The target was a DinB family protein from Cytophagales, possibly a single domain of it: MTIPEIQQTLTDRYRAFLSLTAPLTDAQFYAPTAEGKWSVAETLQHLYLSARPVARLLAGPRDGLHSFGKPVGPSRPYAQLVADYRQALVDNGIKAPASMSARAEDLAERATVENNFAAAHQRVVDVLANWTDDDLESYQVPHPAMGLLTLREMLYFTAYHILHHLEPTRNYLSEKGLD

The starting binder was an antibody Fv, numbered sequentially along each chain: VH: DVQLQESGPSLVKPSQTLSLTCSVTGDSVTNDFWSWIRKFPGNRLEYMGYVFSGGFTLYNPSLKSRISITRDTSKNQYYLDLNSVTTEDTATYYCANFGDGYWGQGTLVTVSA VL: DIVLTQSPATLSVTPGNSVSLSCRASQSLVDFLHWYQQKSHESPRLLIKYLDDRASGIPSRFRGRGRGTRFRLSINSVETEDFGMYFCQQELFMKLTFGGGTKLEIK

Co-folded model of the target and the binder:
């Protein structure tokens, strides 16, 4: 995908998530989806915590990125990156790393949770205006679950990660008659 | 609940290799960032490096020639090896999970003849 | 390399008064700055992440602020349990460095 396609995919997906959850009452927004499972609030917080470092990395000085070395090859296609991520989840377990997990007692009020989620993804979209497609192939960065990724692959992950959580949330809300 | 615990020798001779183990429960060392940090006499903290997904590492440049951080996912442990130690490597060594503030209790390692 | 300079080195305060601790970075950190507390014989404890997000279980009297290269930790109405060392820490580009620390002690 090109930068404009990545920007459009990110924008469409984070807005779709907010539109999906907008009709919920505050009680429904914070309620666990099942025993031991995340609420909608916790899911949005997790996505915020995952996107925030990406936005900050892209907005920061590029000279620091050289310390991660140069990529050894071109970025994987989007579909291949998604398949590799799904395989990594199977091989390494079913839980997000502790550093990316929301805790219910730490959640802010609903408006703040929603605004943080939207703003982090919108910041990724906005800072991409300062990048070229060639630049996305020139740097690699660490990912907690996937090792070293090119910047393009990190953006593919960020876009997919919204969908990865959106689809189960949509299914849950449909089963409860809340859609 | 993530818990980290350091183990290893409390006394190491100069020129030898300092080797420490961090045992992790409540999370997997396969993913995320697993680090070593040390505190010198006089309360200065120094970040040493981390290991992350795929077994990749990033080290503090001041230690790059002497440090190795590895892991064993089957034991859910990760390790510090610091080569060619001197008395200036005397410190309390901590293992820590990156970002969430989970730290081990720390282990004092004295480097002395 | 990013250098973090904390001031003052020591801050004496009577419990109930408020204090502000400074951290200055040699380059812009965006918002990749955290604050830690360490009491004697304890491991460091995360207080504030990403400028102003309090960590789990941290009282609201602890507040962080800053931008660019200048950052502050405020403690409103210092309690006796708050005495100890305070460190700022940065993680820009996943490269961690710590400041030299500020000792908060009873006046």
């Amino acid at each position: 995908m090109t930068i404009p396609e990545i920007q459009q995919t990110l924008t469409d997906r984070y807005r779709a998530f907010l539109s999906l959850t907008a009709p919920l009452t505050d009680a429904q927004f914070y309620a666990p989806t099942a025993e031991g499972k995340w609420s909608v609030a916790e899911t949005l917080q997790h996505l915020y915590l995952s996107a925030r470092p990406v936005a900050r990395l892209l907005a920061g000085p590029r000279d620091g990125l050289h310390s991660f070395g140069k990529p050894v090859g071109p970025s994987r296609p989007y579909a291949q990156l998604v398949a590799d991520y799904r395989q990594a989840l199977v091989d390494n377990g079913i839980k997000a790393p502790a550093s990316m997990s929301a805790r219910a007692e730490d959640l802010a009020e609903r408006a703040t949770v929603e605004n943080n989620f939207a703003a982090a993804h919108q910041r990724v979209v906005d800072v991409l205006a300062n990048w070229t497609d060639d630049d996305l192939e020139s740097y690699q960065v660490p990912h907690p679950a996937m090792g070293l990724l090119t910047l393009r692959e990190m953006l593919y992950f960020t876009a997919y990660h919204i969908l990865h959580h959106l689809e189960p949330t949509r299914n849950y809300l449909s089963e409860k008659g809340l859609d | 609940d993530v818990q980290l615990q350091e183990s290893g020798p409390s006394l190491v001779k100069p020129s030898q290799t300092l080797s420490l183990t961090c045992s992790v429960t409540g999370d997997s060392v396969t993913n995320d960032f697993w680090s070593w940090i040390r505190k010198f006499p006089g309360n200065r903290l120094e970040y040493m490096g981390y290991v992350f997904s795929g077994g990749f590492t990033l080290y503090n440049p001041s230690l790059k020639s002497r440090i190795s951080i590895t892991r064993d996912t089957s034991k859910n442990q990760y390790y510090l090896d610091l080569n060619s130690v001197t008395t200036e490597d005397t410190a309390t060594y901590y293992c820590a999970n990156f970002g969430d503030g989970y730290w081990g209790q720390g282990t004092l390692v004295t480097v002395s003849a | 390399d990013i250098v973090l300079t904390q001031s003052p080195a020591t801050l004496s305060v009577t419990p109930g008064n408020s204090v502000s601790l400074s951290c200055r970075a040699s380059q812009s950190l965006v918002d990749f700055l955290h604050w830690y507390q360490q009491k004697s014989h304890e491991s460091p404890r995360l207080l504030i992440k990403y400028l102003d997000d309090r960590a789990s279980g941290i009282p609201s009297r602890f507040r962080g602020r800053g931008r660019g290269t200048r950052f502050r930790l405020s403690i409103n109405s210092v309690e006796t349990e708050d005495f100890g060392m305070y460190f700022c820490q940065q993680e820009l580009f996943m490269k961690l460095t710590f400041g030299g620390g500020t000792k908060l002690e009873i006046k």

The site had a hydrophobic stretch and a charged one. Heavy F33, F52 and F56 lay against target residues between P142 and L148, while light F93 and M94 covered the target loop from P61 to F68. Light D31 and D53 formed salt bridges with the target's helical R56 and R52, respectively. All structures and binding effects described here were computed, not observed.

The first candidate, heavy S53->F, was predicted to be unfavorable for binding. The serine, in CDR-H2, had hydrogen-bonded to the backbone of target A145 and M146. Phenylalanine could not be placed reliably, perhaps because a large ring without a hydroxyl fitted poorly so near the target's main chain.

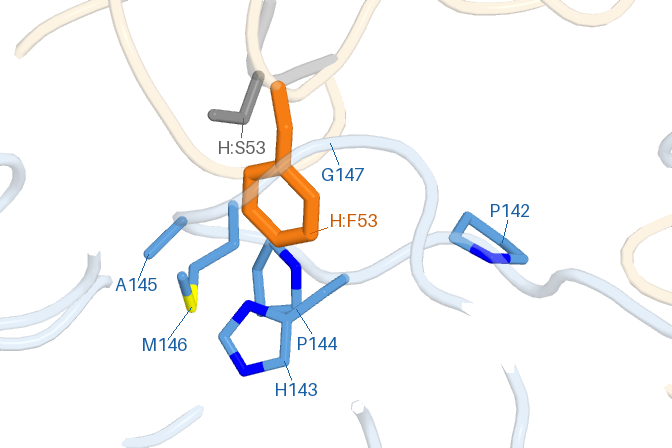
Heavy S53->F, overlaid on the earlier pose near target P142 to G147, with the old side chain gray, the new one orange and the target blue. Each close-up shows one of several predicted models, with close polar atoms joined by dashes; only those that persist from model to model count as bonds in the text.

Predicted binding improved under light F32->Y. This CDR-L1 ring still rested on target R56 and now hydrogen-bonded to the backbone of target P53 and L57. The added hydroxyl probably anchored an already useful ring, although light S56 lost its bond to target D106. This candidate became the working design.

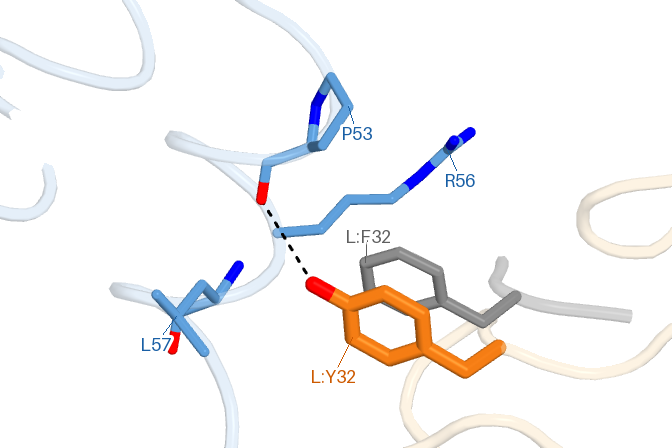
Light F32->Y beside target P53, R56 and L57.

With heavy F33->L + light F93->R, computed affinity fell sharply. The two rings had covered separate patches, heavy F33 on target P142 and P144, and light F93 on target P61, G64 and L65. No dependable pose emerged. Losing aromatic cover on either patch could have been responsible.

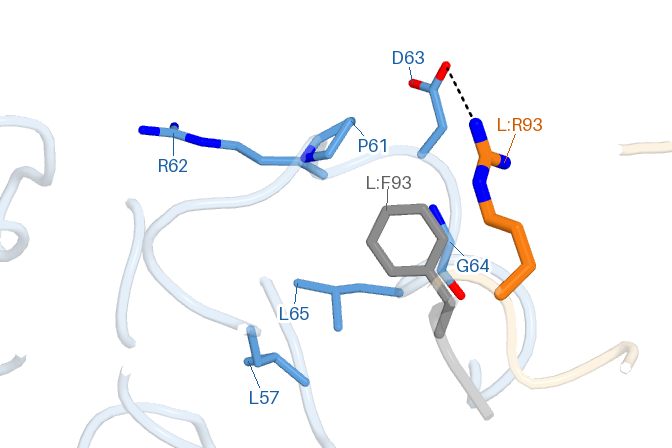
Light F93->R with target L57 and P61 to L65.

The light Y50->F + light M94->R candidate was expected to bind far more weakly than the working design. Light Y50 had lain against target R52 and R56, and light M94 against target F68 and P142. The new arrangement was uncertain. Placing a charge on that nonpolar patch was a plausible cost, but it could not be separated from the loss of the tyrosine hydroxyl.

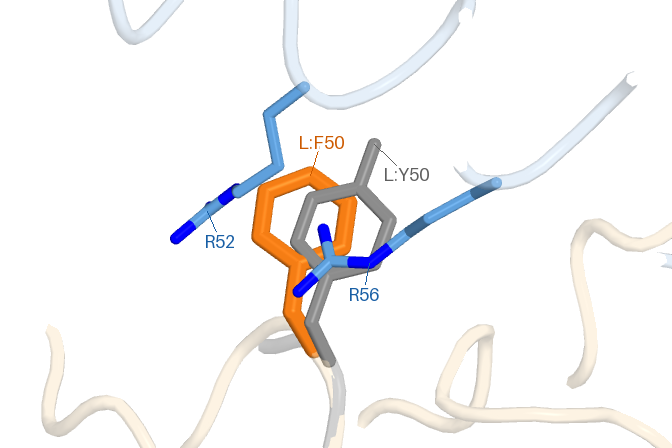
Light Y50->F, overlaid on the earlier pose beside target R52 and R56.

Heavy N31->A was modelled as roughly neutral for binding. In CDR-H1, the asparagine had leaned on target A145, whereas alanine only grazed target N92, P144 and A145. Heavy T30 traded packing for a hydrogen bond with target N92, and light S56 regained its bond to target D106. The amide appeared dispensable, but the working design was left unchanged.

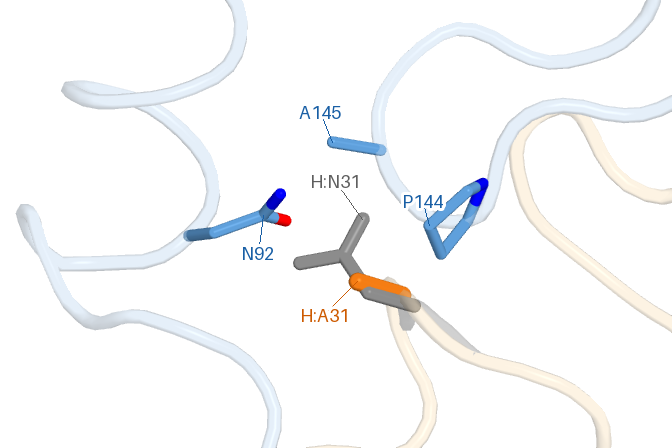
Heavy N31->A near target N92, P144 and A145.

Predicted binding was impaired under heavy N31->L. Leucine kept the contact with target A145 and added one with target N92, while heavy T30 and light S56 changed as they had with alanine. The contacts did not explain the decline, though a larger nonpolar group may have suited this partly polar spot poorly.

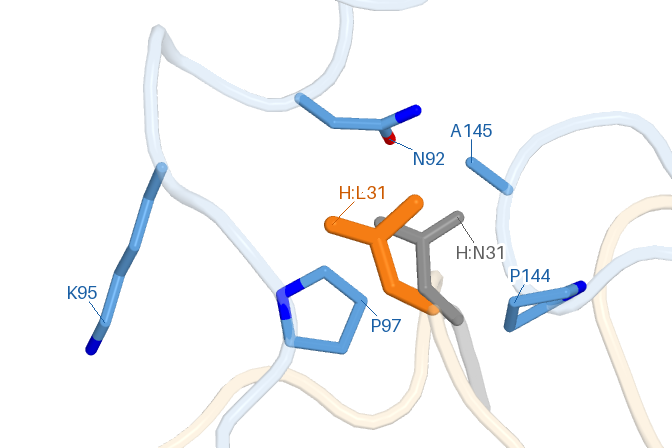
Heavy N31->L among target N92, K95, P97, P144 and A145.

For heavy Y50->W + light D31->Y + light S56->N + light F93->N, calculated affinity dropped steeply. Heavy Y50 had only brushed target F68 and P142, and light S56 had touched target R103. The other two mutations removed the acid paired with target R56 and the ring over target P61, G64 and L65. Those losses were the likelier causes, but without a credible pose none could be singled out.

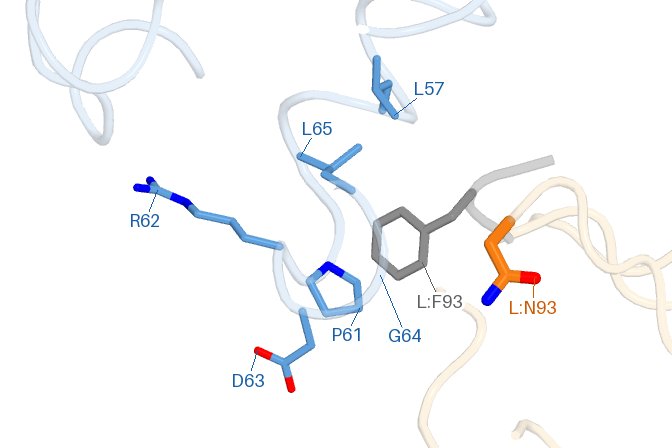
Light F93->N, overlaid on the earlier pose at target L57 and P61 to L65.

The heavy Y102->F + light F93->Y candidate was expected to bind more tightly. Heavy 102, in CDR-H3, gave up a hydrogen bond to target R103 and retained only a faint contact with target A98. Light Y93, in CDR-L3, kept the old ring's packing, reached target L57 and hydrogen-bonded to the backbone of target P61. Elsewhere, light S56 bonded to target D106 again, while heavy L58 and light L92 lost contact with target F68 and P61, respectively. The new hydroxyl offered the readiest explanation, although neither mutation was tested alone. Both entered the working design.

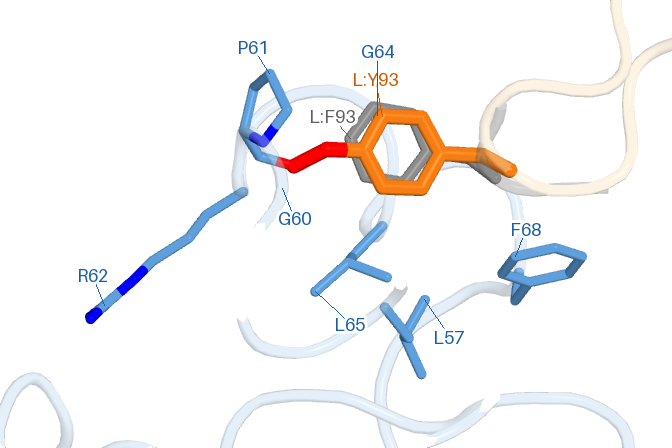
Light F93->Y against target L57, P61, G64, L65 and F68.

Heavy N31->A + light Y93->H was predicted to be strongly unfavorable. The binding geometry could not be settled. Since the alanine had been tolerated earlier, suspicion fell on histidine, whose smaller, more polar ring might have replaced neither tyrosine's packing nor its bond to target P61.

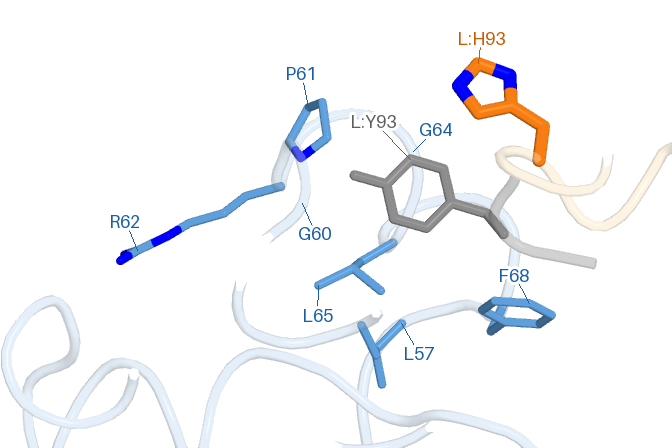
Light Y93->H, overlaid on the earlier pose near target L57, P61, G64, L65 and F68.

Modelled binding was severely impaired under heavy S53->V. Serine had been hydrogen-bonding to the backbone of target A145, M146 and G147. Valine lay against target P144 through G147 but made none of those bonds, and heavy N31, heavy F56 and light Y50 each lost a contact. As with phenylalanine, nonpolar bulk seemed a poor substitute for a small hydroxyl.

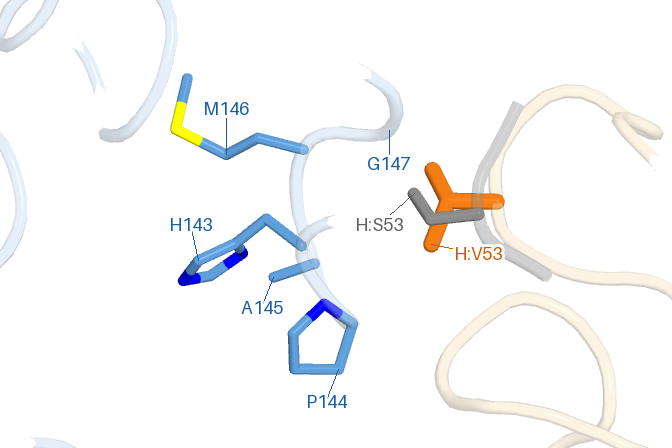
Heavy S53->V beside target H143 to G147.

With heavy F33->L + heavy F56->Y + heavy F102->Y + light D31->E, predicted affinity fell a long way. These mutations altered the ring on target P142 and P144, the ring on target G147 and L148, a marginal contact with target A98, and the acid facing target R56. No trustworthy pose was obtained. Heavy F33->L had now appeared in two poor candidates, which suggested, without proving, that the target prolines favored an aromatic partner.

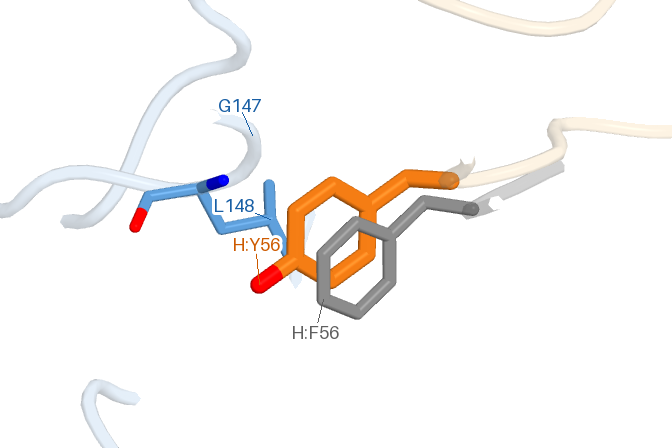
Heavy F56->Y, overlaid on the earlier pose at target G147 and L148.

The heavy T30->K + light D53->E candidate was expected to hold the target more tightly. Lysine preserved threonine's contact with target N92 and reached the backbone of target D91 with a hydrogen bond, while heavy N31 also settled against target N92. In CDR-L2, glutamate formed salt bridges with both target R52 and R56, where aspartate had engaged only R52. Extra reach plausibly helped at either position, and the pair was carried into the working design.

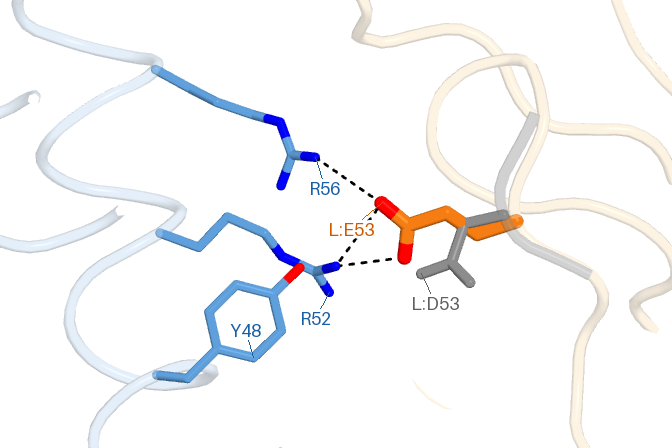
Light D53->E with target Y48, R52 and R56.

Heavy S53->Q + heavy F102->W was computed to be very unfavorable for binding. Glutamine kept a hydrogen bond to the backbone of target A145 and spread onto target M146 and G147, but heavy N31 lost its contact with target A145. Tryptophan merely skimmed target R103. The contacts did not account for so large a loss, although crowding at heavy 53 would have agreed with the earlier mutations there.

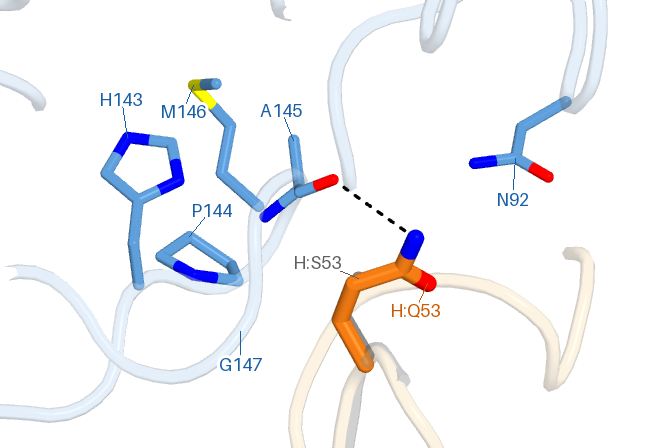
Heavy S53->Q near target N92 and H143 to G147.

Predicted binding improved under heavy N31->A + heavy D32->G + heavy G99->D + light K95->R. Heavy A31 still touched target A145 but no longer engaged target N92. Heavy G32 surrendered side-chain contacts with target P97 and S99 while keeping the main-chain hydrogen bond to target P144. In CDR-H3, heavy D99 met target S99, where glycine had made no lasting contact, and heavy D100 strengthened its hold on target A98 and S99. Light R95 hydrogen-bonded to target S67 and the backbone of target G64, whereas lysine had scarcely reached S67. Heavy D27 and light Y93 lost their bonds to target A98 and P61, respectively. The gain may have come from the CDR-H3 contacts, the arginine or both, and all four mutations joined the working design.

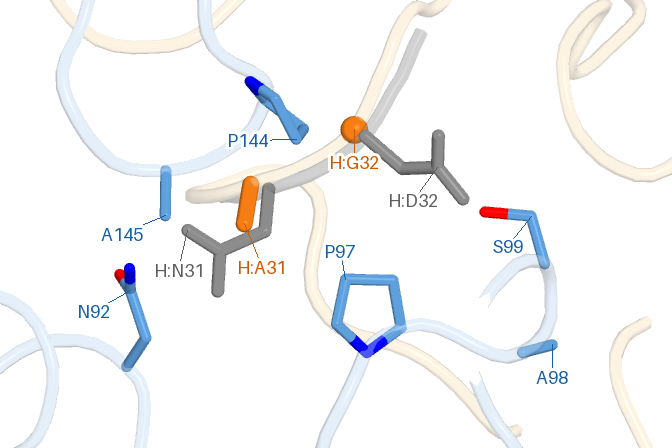
Heavy N31->A + heavy D32->G near target N92, P97, A98, S99, P144 and A145.

That design was the best overall, with a confidently modelled interface and far better predicted binding than the start: VH: DVQLQESGPSLVKPSQTLSLTCSVTGDSVKAGFWSWIRKFPGNRLEYMGYVFSGGFTLYNPSLKSRISITRDTSKNQYYLDLNSVTTEDTATYYCANFDDGFWGQGTLVTVSA VL: DIVLTQSPATLSVTPGNSVSLSCRASQSLVDYLHWYQQKSHESPRLLIKYLDERASGIPSRFRGRGRGTRFRLSINSVETEDFGMYFCQQELYMRLTFGGGTKLEIK

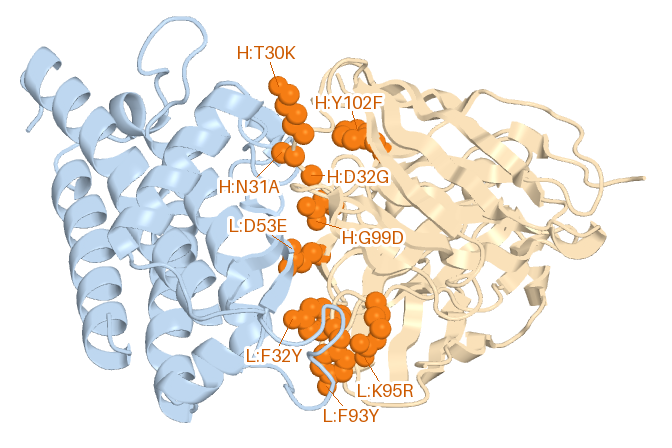
The final complex, with the target pale blue, the binder pale orange and side chains that differ from the start as orange spheres.

Taken together, the predictions favored aromatic cover over the target's P142 to L148 stretch, supplied by heavy F33, F52 and F56, with a small hydroxyl at heavy 53 bonding to its backbone. Target R52 and R56 were well served by acids at light 53 and 31 and by tyrosines at light 32 and 50. The target's P61 to F68 loop suited tyrosine at light 93, nonpolar methionine at light 94 and arginine at light 95. Lysine at heavy 30, small residues at heavy 31 and 32, and aspartates at heavy 99 and 100 completed the interface.

The clearest single-mutation evidence favored tyrosine at light 32 and argued against leucine at heavy 31 or nonpolar bulk at heavy 53. Evidence from combinations, which was less certain, argued against giving up the six-membered rings at heavy 33 and light 93 or placing a charge at light 94.